Engineer: A phenylalanine stands out on a helix near the end of our target, an AraC/XylS-type helix-turn-helix domain protein from a Lachnospiraceae bacterium.

The target reads: MQEDDLKESPGMIRREVYEAHRYITEHFMEPLTWENVADHIGLSGNYLRSLYMEVYAESLSHTITDCRMRFAARLLVTTTRQVQEIGDEAMFGDTAYFCRKFKAWYGMTPTQYRKKYSCVGNCENFVERIRAAGEE

The starting minibinder reads: GEEEGRRVAREVYEKVKASVDPYRMPTPDDVIKIIAKNISPEELEELAKSPAAFNEFIKELYSLLN

This is the structural model for those sequences.
């Protein structure tokens, strides 16, 4: 039996890749490499990278950035912290870079995102989006 | 008012918590859809009238879904 035959069991492969993704989402503020993620899972780094690309179609860097973007988005909606502070906490050392990356990721700037989704001042747009999604 | 909004928020939170996929981290658009699947129009209108309760609900929901 060759190692390629083992890849034909998608359910088992998906569990290991899902566990790797969960580990990344729990540790995205730390320096991650395919090697240290794979060590947690019990696979080689190169093998995990290949499986991860098959399931998520994402690089490690892309997944980490996505986690950091989601973290920043959460703070924008749930706090009144300054955009600069949020960018720093999300591990983007340069506010201008953070804002450009955020806009590329979500189609709007952090300030626009906060205005649209925060309920600290005005949540009407957020409510309208929920209502529309429920009608689909 | 705000007291009724908090009560509604707790009820919706528990419904969302029961429906969370532990293996897929939601996107921001996913959060909208998850809330919509677990909130009635009447509950949504009550939360919309209760800005502080709504903000607390969003904070708790994002903590659950992160």
């Amino acid at each position: 039996m060759q190692e390629d035959d083992l890849k034909e069991s998608p359910g088992m492969i998906r569990r290991e890749v899902y566990e790797a993704h969960r580990y990344i989402t729990e540790h995205f503020m730390e320096p991650l490499t395919w090697e240290n993620v794979a060590d947690h899972i019990g696979l080689s780094g190169n093998y995990l990278r290949s499986l991860y690309m098959e399931v998520y179609a994402e690089s490690l860097s892309h997944t980490i950035t996505d986690c950091r973007m989601r973290f920043a988005a959460r703070l924008l909606v749930t706090t009144t912290r300054q955009v600069q502070e949020i960018g720093d906490e999300a591990m983007f050392g340069d506010t201008a870079y953070f804002c450009r990356k955020f806009k590329a990721w979500y189609g709007m700037t952090p300030t626009q995102y906060r205005k649209k989704y925060s309920c600290v001042g005005n949540c009407e747009n957020f409510v309208e989006r929920i209502r529309a999604a429920g009608e689909e | 008012g705000e007291e009724e909004g908090r009560r509604v928020a707790r009820e919706v939170y528990e419904k969302v918590k029961a429906s969370v996929d532990p293996y897929r981290m939601p996107t921001p658009d996913d959060v909208i859809k998850i809330i919509a699947k677990n909130i009635s129009p009447e509950e949504l209108e009550e939360l919309a009238k209760s800005p502080a309760a709504f903000n607390e609900f969003i904070k708790e929901l994002y903590s659950l879904l992160n």

What surrounds that ring?

Analyst: It is the target's F126, in a hydrophobic stretch with C119, V127 and I130 that faces the binder's second, third and fourth helices. Nearby, a binder loop reaches the target's R70. All structures and binding effects here are computed, and none has been tested experimentally.

Engineer: Does the binder bind better with I32A and N55Q?

Analyst: Yes, far better, by prediction. On helix 2, A32 keeps the target's R129 and I130 but gives up Y117 and F126, and the binder's V31 and Y62 now reach F126. On helix 4, the longer Q55 adds a hydrogen bond to the target's G121 backbone. Relieved crowding or the new bond could be responsible. Both substitutions enter the working design.

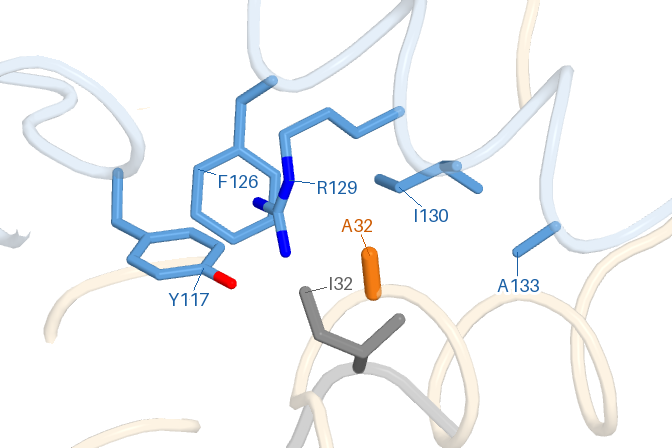
I32A beside target F126, R129 and I130, with the old side chain gray, the new one orange and target residues blue. Dashes in these pictures mark polar contacts in a single prediction; some don't hold up in repeat predictions, and the text doesn't count them.

Engineer: How should a mutant with Y23E and F54I rank against that?

Analyst: Far below it in predicted binding. In the loop, E23 loses the tyrosine's contact with target Y18. On helix 4, I54 touches target C123 and F126 but loses C119, V127 and I130, suggesting that it cannot span the patch as the ring does. Either loss could matter, and neither substitution stays.

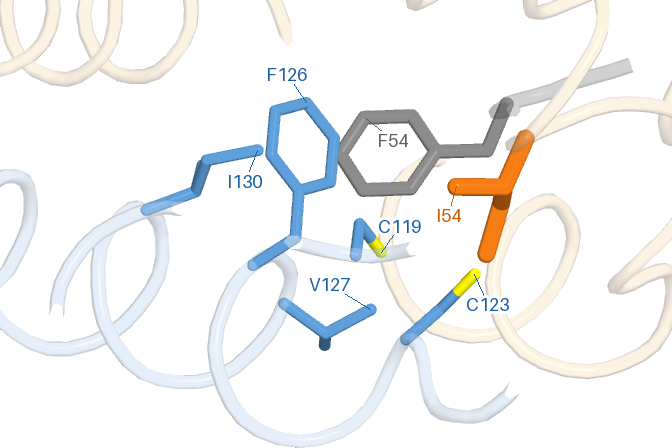
F54I among target C119, C123, F126, V127 and I130.

Engineer: How would binding shift with A32V and F54W?

Analyst: It would likely weaken sharply. Each larger side chain keeps its target partners and adds F126, but the binder's V31 loses F126 and its Y62 loses a hydrogen bond to target Y113. The extra bulk may displace neighbors, so more contact need not mean a better fit. The working design stands.

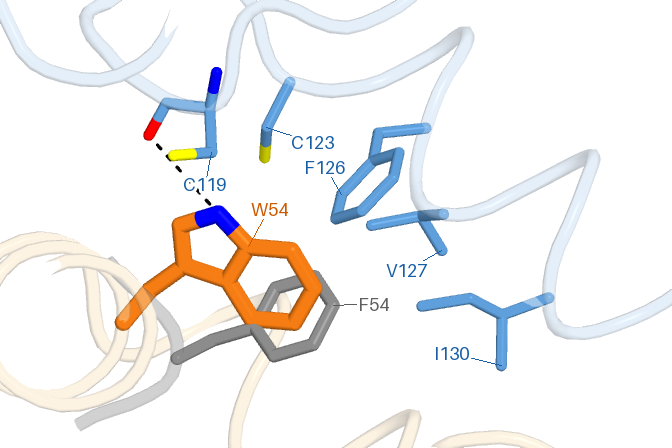
F54W with target C119, F126, V127 and I130.

Engineer: Should E45W and Y62I go into affinity maturation?

Analyst: No, they seem to undermine modeled binding severely, leaving no reliable bound arrangement. In the working design, E45 on helix 3 forms a salt bridge with target R131, while Y62 on helix 4 lies against target R74, V77 and F126. A short, branched isoleucine may cover that surface poorly, though its effect is not isolated.

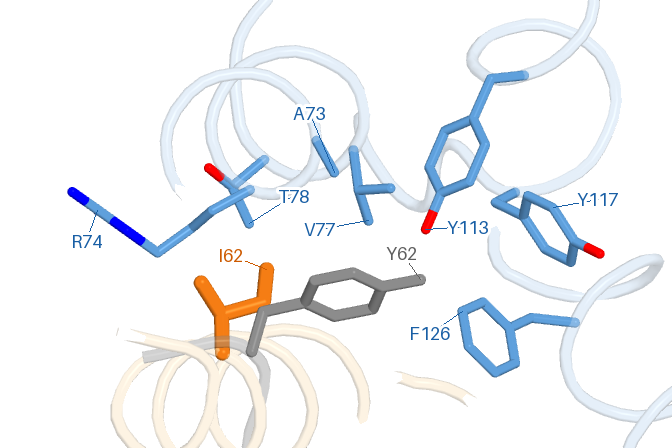
Y62I laid onto the earlier design's pose, near target R74, V77, Y113 and F126.

Engineer: Is M25Q a stronger or weaker binder?

Analyst: Weaker, the prediction says. The loop's M25 has no persistent target contact in this design, and glutamine only grazes target R70. Farther off, the binder's Y62 loses target R74 and its bond to Y113. A polar side chain may change how the binder sits, but the local contacts do not explain it. Methionine stays.

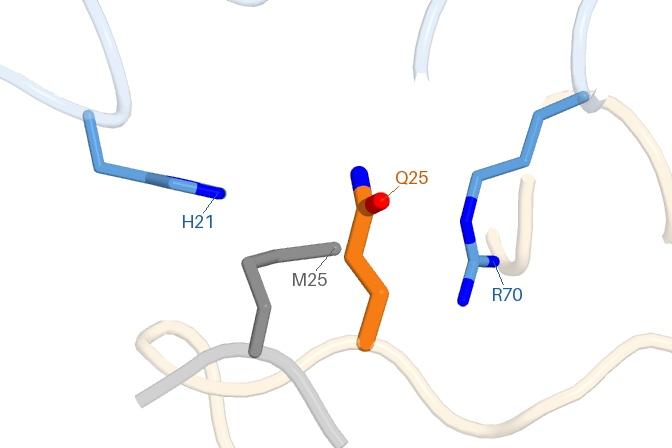
M25Q near target H21 and R70.

Engineer: Do G1S and Y62F improve binding?

Analyst: Yes, it is predicted to improve. Position 1 stays clear of the target either way, making position 62 the likelier cause. Without the hydroxyl, F62 gives up the bond to target Y113 and contact with F126, and rests on R74, V77 and T78, whose nonpolar portions suit a plain ring. The binder's R24 also gains salt bridges to target E58 and D66. Both substitutions carry forward.

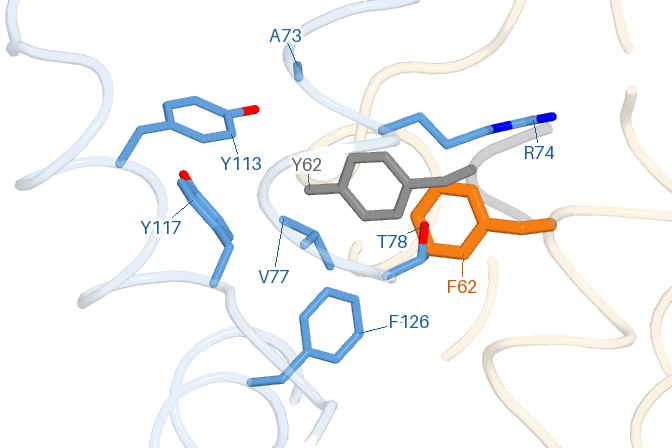
Y62F beside target R74, V77, T78 and Y113.

Engineer: Where does a mutant with D21F and F62Y rank?

Analyst: Far below the working design, as modeled. The loop's D21 only brushes target H21, and F21 finds no lasting partner. Y62 meets the same target residues as F62, without recovering the Y113 bond. An unpaired hydroxyl or an exposed greasy ring could be costly, but the contacts do not settle it. Both are dropped.

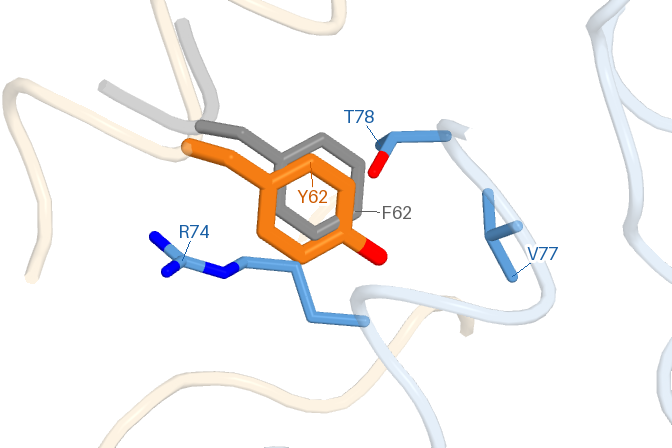
F62Y against target R74, V77 and T78.

Engineer: What would I35F and E45A do to binding?

Analyst: They would likely weaken it greatly, and no dependable pose emerges. I35 on helix 2 normally nestles against target I130, where a rigid ring may not fit. Alanine also removes the salt bridge to target R131, so blame cannot be assigned. Neither is kept.

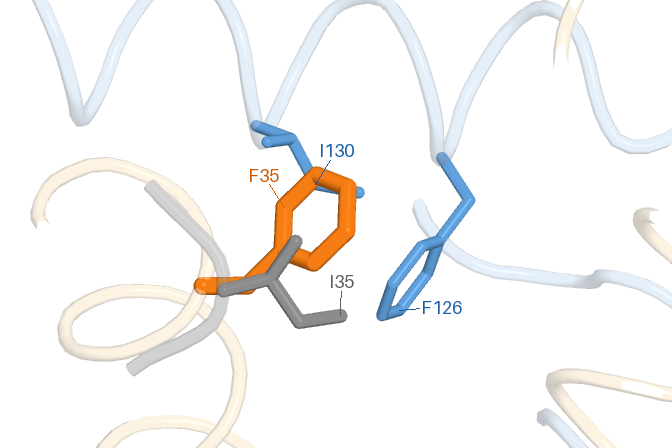
I35F laid onto the earlier design's pose, beside target F126 and I130.

Engineer: Do Q55Y and F62H belong in the maturation round?

Analyst: No, predicted binding falls steeply, with no trustworthy placement of the binder. Q55 in the working design lies against target C119 and C123, where tyrosine may be too bulky. Histidine puts a smaller, more polar ring where F62 covers target V77. Either could be at fault.

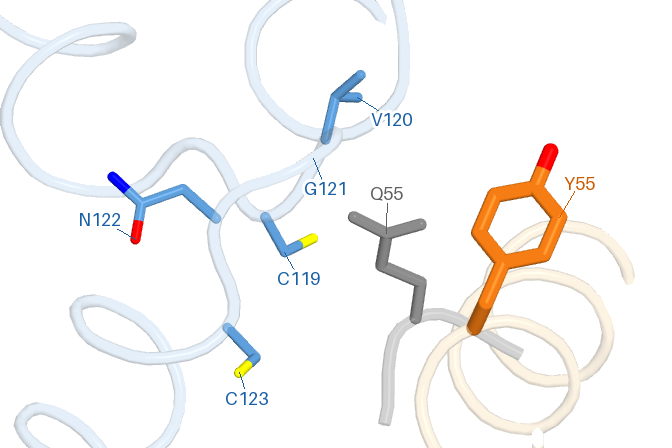
Q55Y by the target segment from C119 to C123.

Engineer: Stronger or weaker with M25Y and P28W?

Analyst: Much weaker, by prediction, and the binder's position becomes uncertain. M25 by now lies along target R70, F71 and R74, with a backbone hydrogen bond to R70. P28 on helix 2 fits against target A73, V77, Y113 and Y117. Large aromatics plausibly overfill one or both spots, and the working design is unchanged.

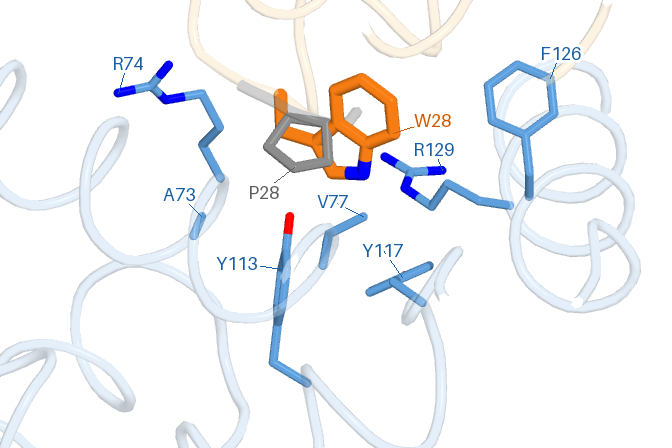
P28W among target A73, V77, Y113 and Y117.

Engineer: Is binding better with R24K and Q55K?

Analyst: No, it is predicted to be about the same. K24 loses the salt bridges to target E58 and D66 and stays close to the like-charged R70. K55 trades contact with target C119 and C123 for a hydrogen bond to the V120 backbone. Either both positions tolerate lysine or the effects cancel. R24 and Q55 remain.

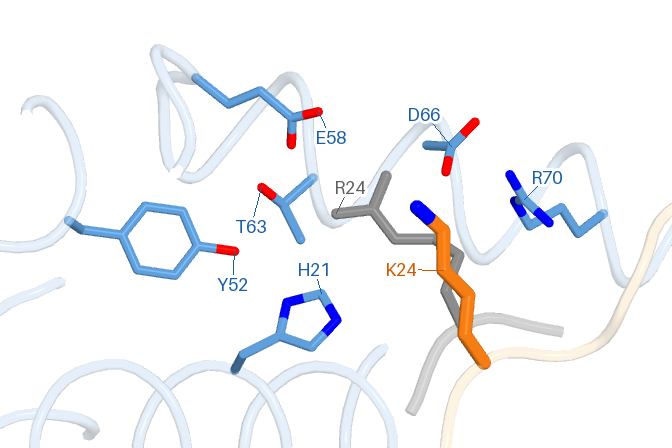
R24K near target E58, D66 and R70.

Engineer: How do A36V and I58M rank?

Analyst: Far below the working design in expected binding. V36 on helix 2 keeps target I130 and A133 and adds G134, while M58 on helix 4 keeps target C119 and F126. The binder's M25 loses target F71, and Q55 loses C119. These small shifts hardly explain the drop, though valine may crowd the facing helix. Neither substitution stays.

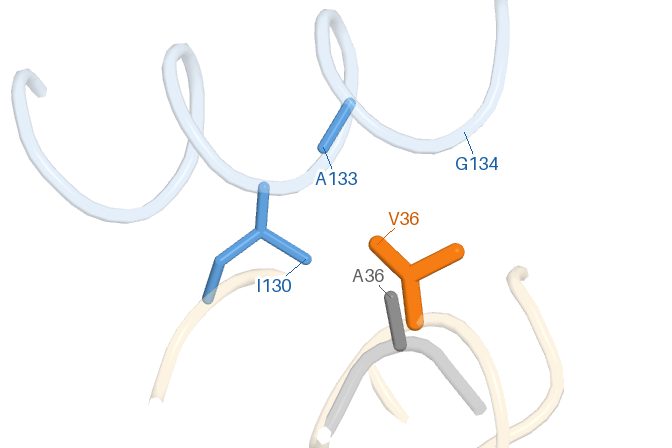
A36V facing target I130, A133 and G134.

Engineer: How would binding respond to E45K?

Analyst: It would probably not shift. The salt bridge to target R131 disappears, and lysine finds no stable partner. That bridge therefore looks dispensable, perhaps because water competes for it. This points suspicion toward Y62I and I35F in the earlier mutants that changed position 45. The working design keeps E45.

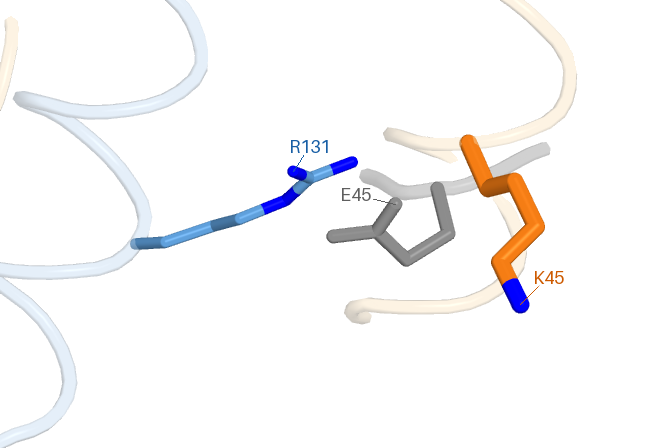
E45K near target R131.

Engineer: Should I35E and F62I go forward?

Analyst: No, they appear to damage predicted binding badly, and no convincing complex forms. Glutamate would press a charge against the target's hydrophobic I130, and isoleucine removes the flat ring from target R74, V77 and T78. Both are plausible costs.

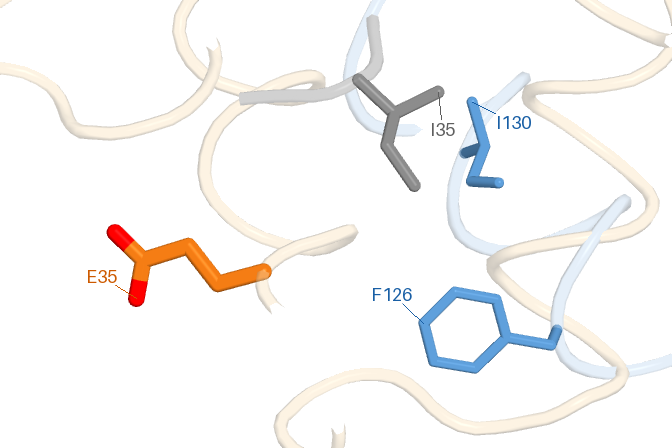
I35E laid onto the earlier design's pose, next to target F126 and I130.

Engineer: Is a mutant with D30P and F62H stronger or weaker?

Analyst: Far weaker, as computed, again without a settled pose. Proline removes D30's salt bridge to target R70 and may distort helix 2. Histidine again replaces the nonpolar ring on target V77. Both mutants carrying it fare poorly, though each has another substitution. The working design holds.

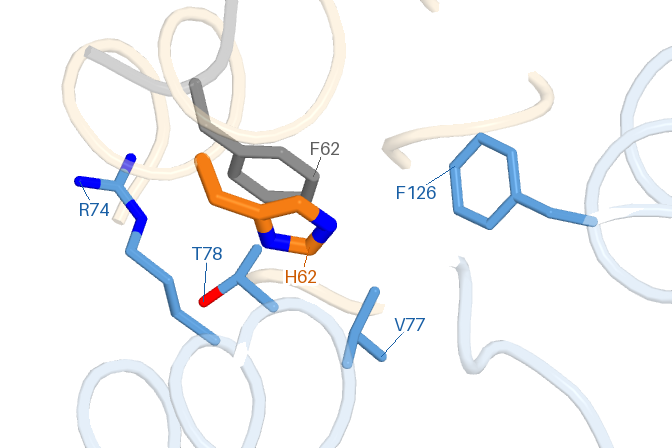
F62H laid onto the earlier design's pose, by target R74, V77 and T78.

Engineer: Does Y23R alone bind better?

Analyst: No, far worse, by prediction. Y23 rests on target R22, and its backbone bonds to target T25. Arginine moves to target Y18, while the binder's R24 loses its salt bridges and M25 loses target R74. The tyrosine seems to position the whole loop, which would also fit the earlier mutant with Y23E. It stays.

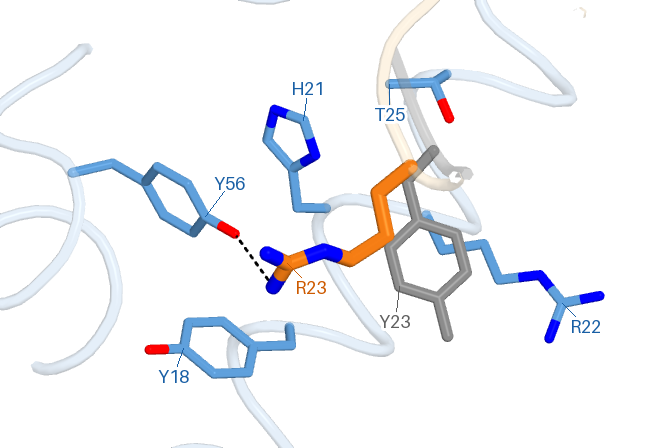
Y23R near target Y18, R22 and T25.

Engineer: Where would P28A rank?

Analyst: Above the working design in predicted binding. Alanine lets go of target A73 and V77, keeps Y113 and Y117, and adds a backbone hydrogen bond to Y113. Unlike proline, it has a backbone NH to offer, and its small size may let helix 2 settle closer. The binder's K59 also reaches target T78. P28A joins the working design.

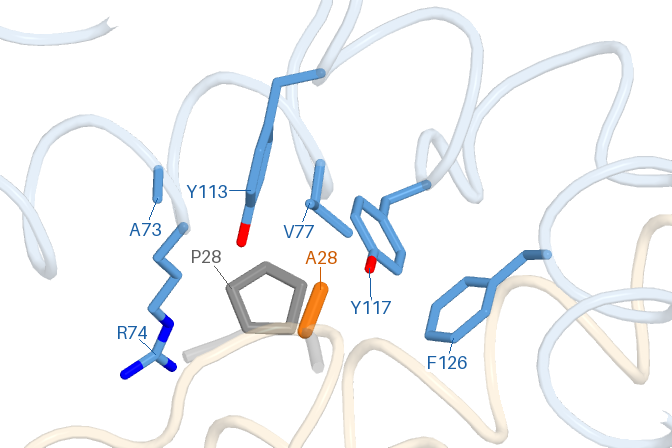
P28A beside target V77, Y113 and Y117.

Engineer: How would binding change with A28T and D29K?

Analyst: It would likely weaken drastically, with no credible docking. Threonine adds a branch where A28 meets target Y113 and Y117. D29 bonds to target Y117 and pairs with R129, so lysine would turn attraction into repulsion. The effects cannot be separated, and neither is adopted.

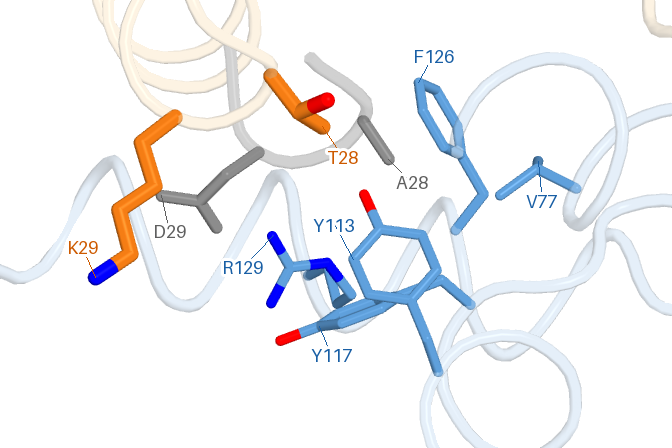
A28T and D29K near target Y113, Y117 and R129.

Engineer: Which design comes out best overall?

Analyst: The one with G1S, P28A, I32A, N55Q and Y62F. It is predicted to bind far better than the start, with a confidently modeled interface.

Its sequence is: SEEEGRRVAREVYEKVKASVDPYRMPTADDVAKIIAKNISPEELEELAKSPAAFQEFIKELFSLLN

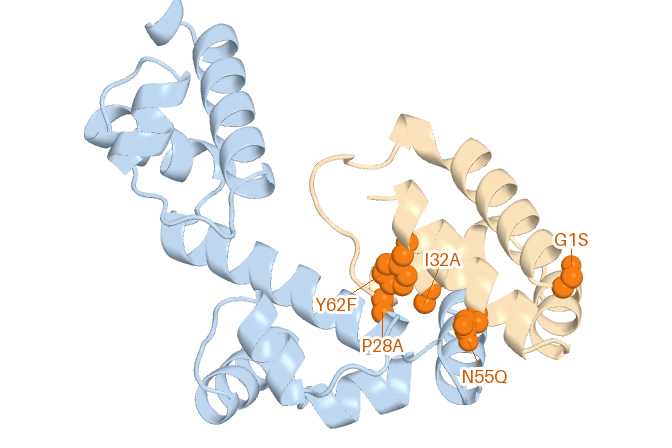
The final complex, with the target pale blue, the binder pale orange and side chains that differ from the start as orange spheres.

Engineer: So what does this target want from a binder?

Analyst: The predictions favor hydrophobic side chains of the right size. The binder's I35, L44, F54 and I58 cover the target's patch around F126, V127 and I130, and a plain phenyl ring at 62 rests on target R74 and V77. Alanine suits binder positions 28, 32 and 36, where helix 2 approaches the target. In the loop, Y23 and M25 are favored beside target R22 and R70, and the acidic D29 and D30 complement target R129 and R70. Binder position 45 tolerates charge reversal, and a long polar side chain suits 55.

The predictions argue against replacing Y23 with a charge or M25 with glutamine. They also disfavor added bulk on helix 2, charge against target I130 and other residues at binder position 54 or 62, though those warnings rest on paired substitutions.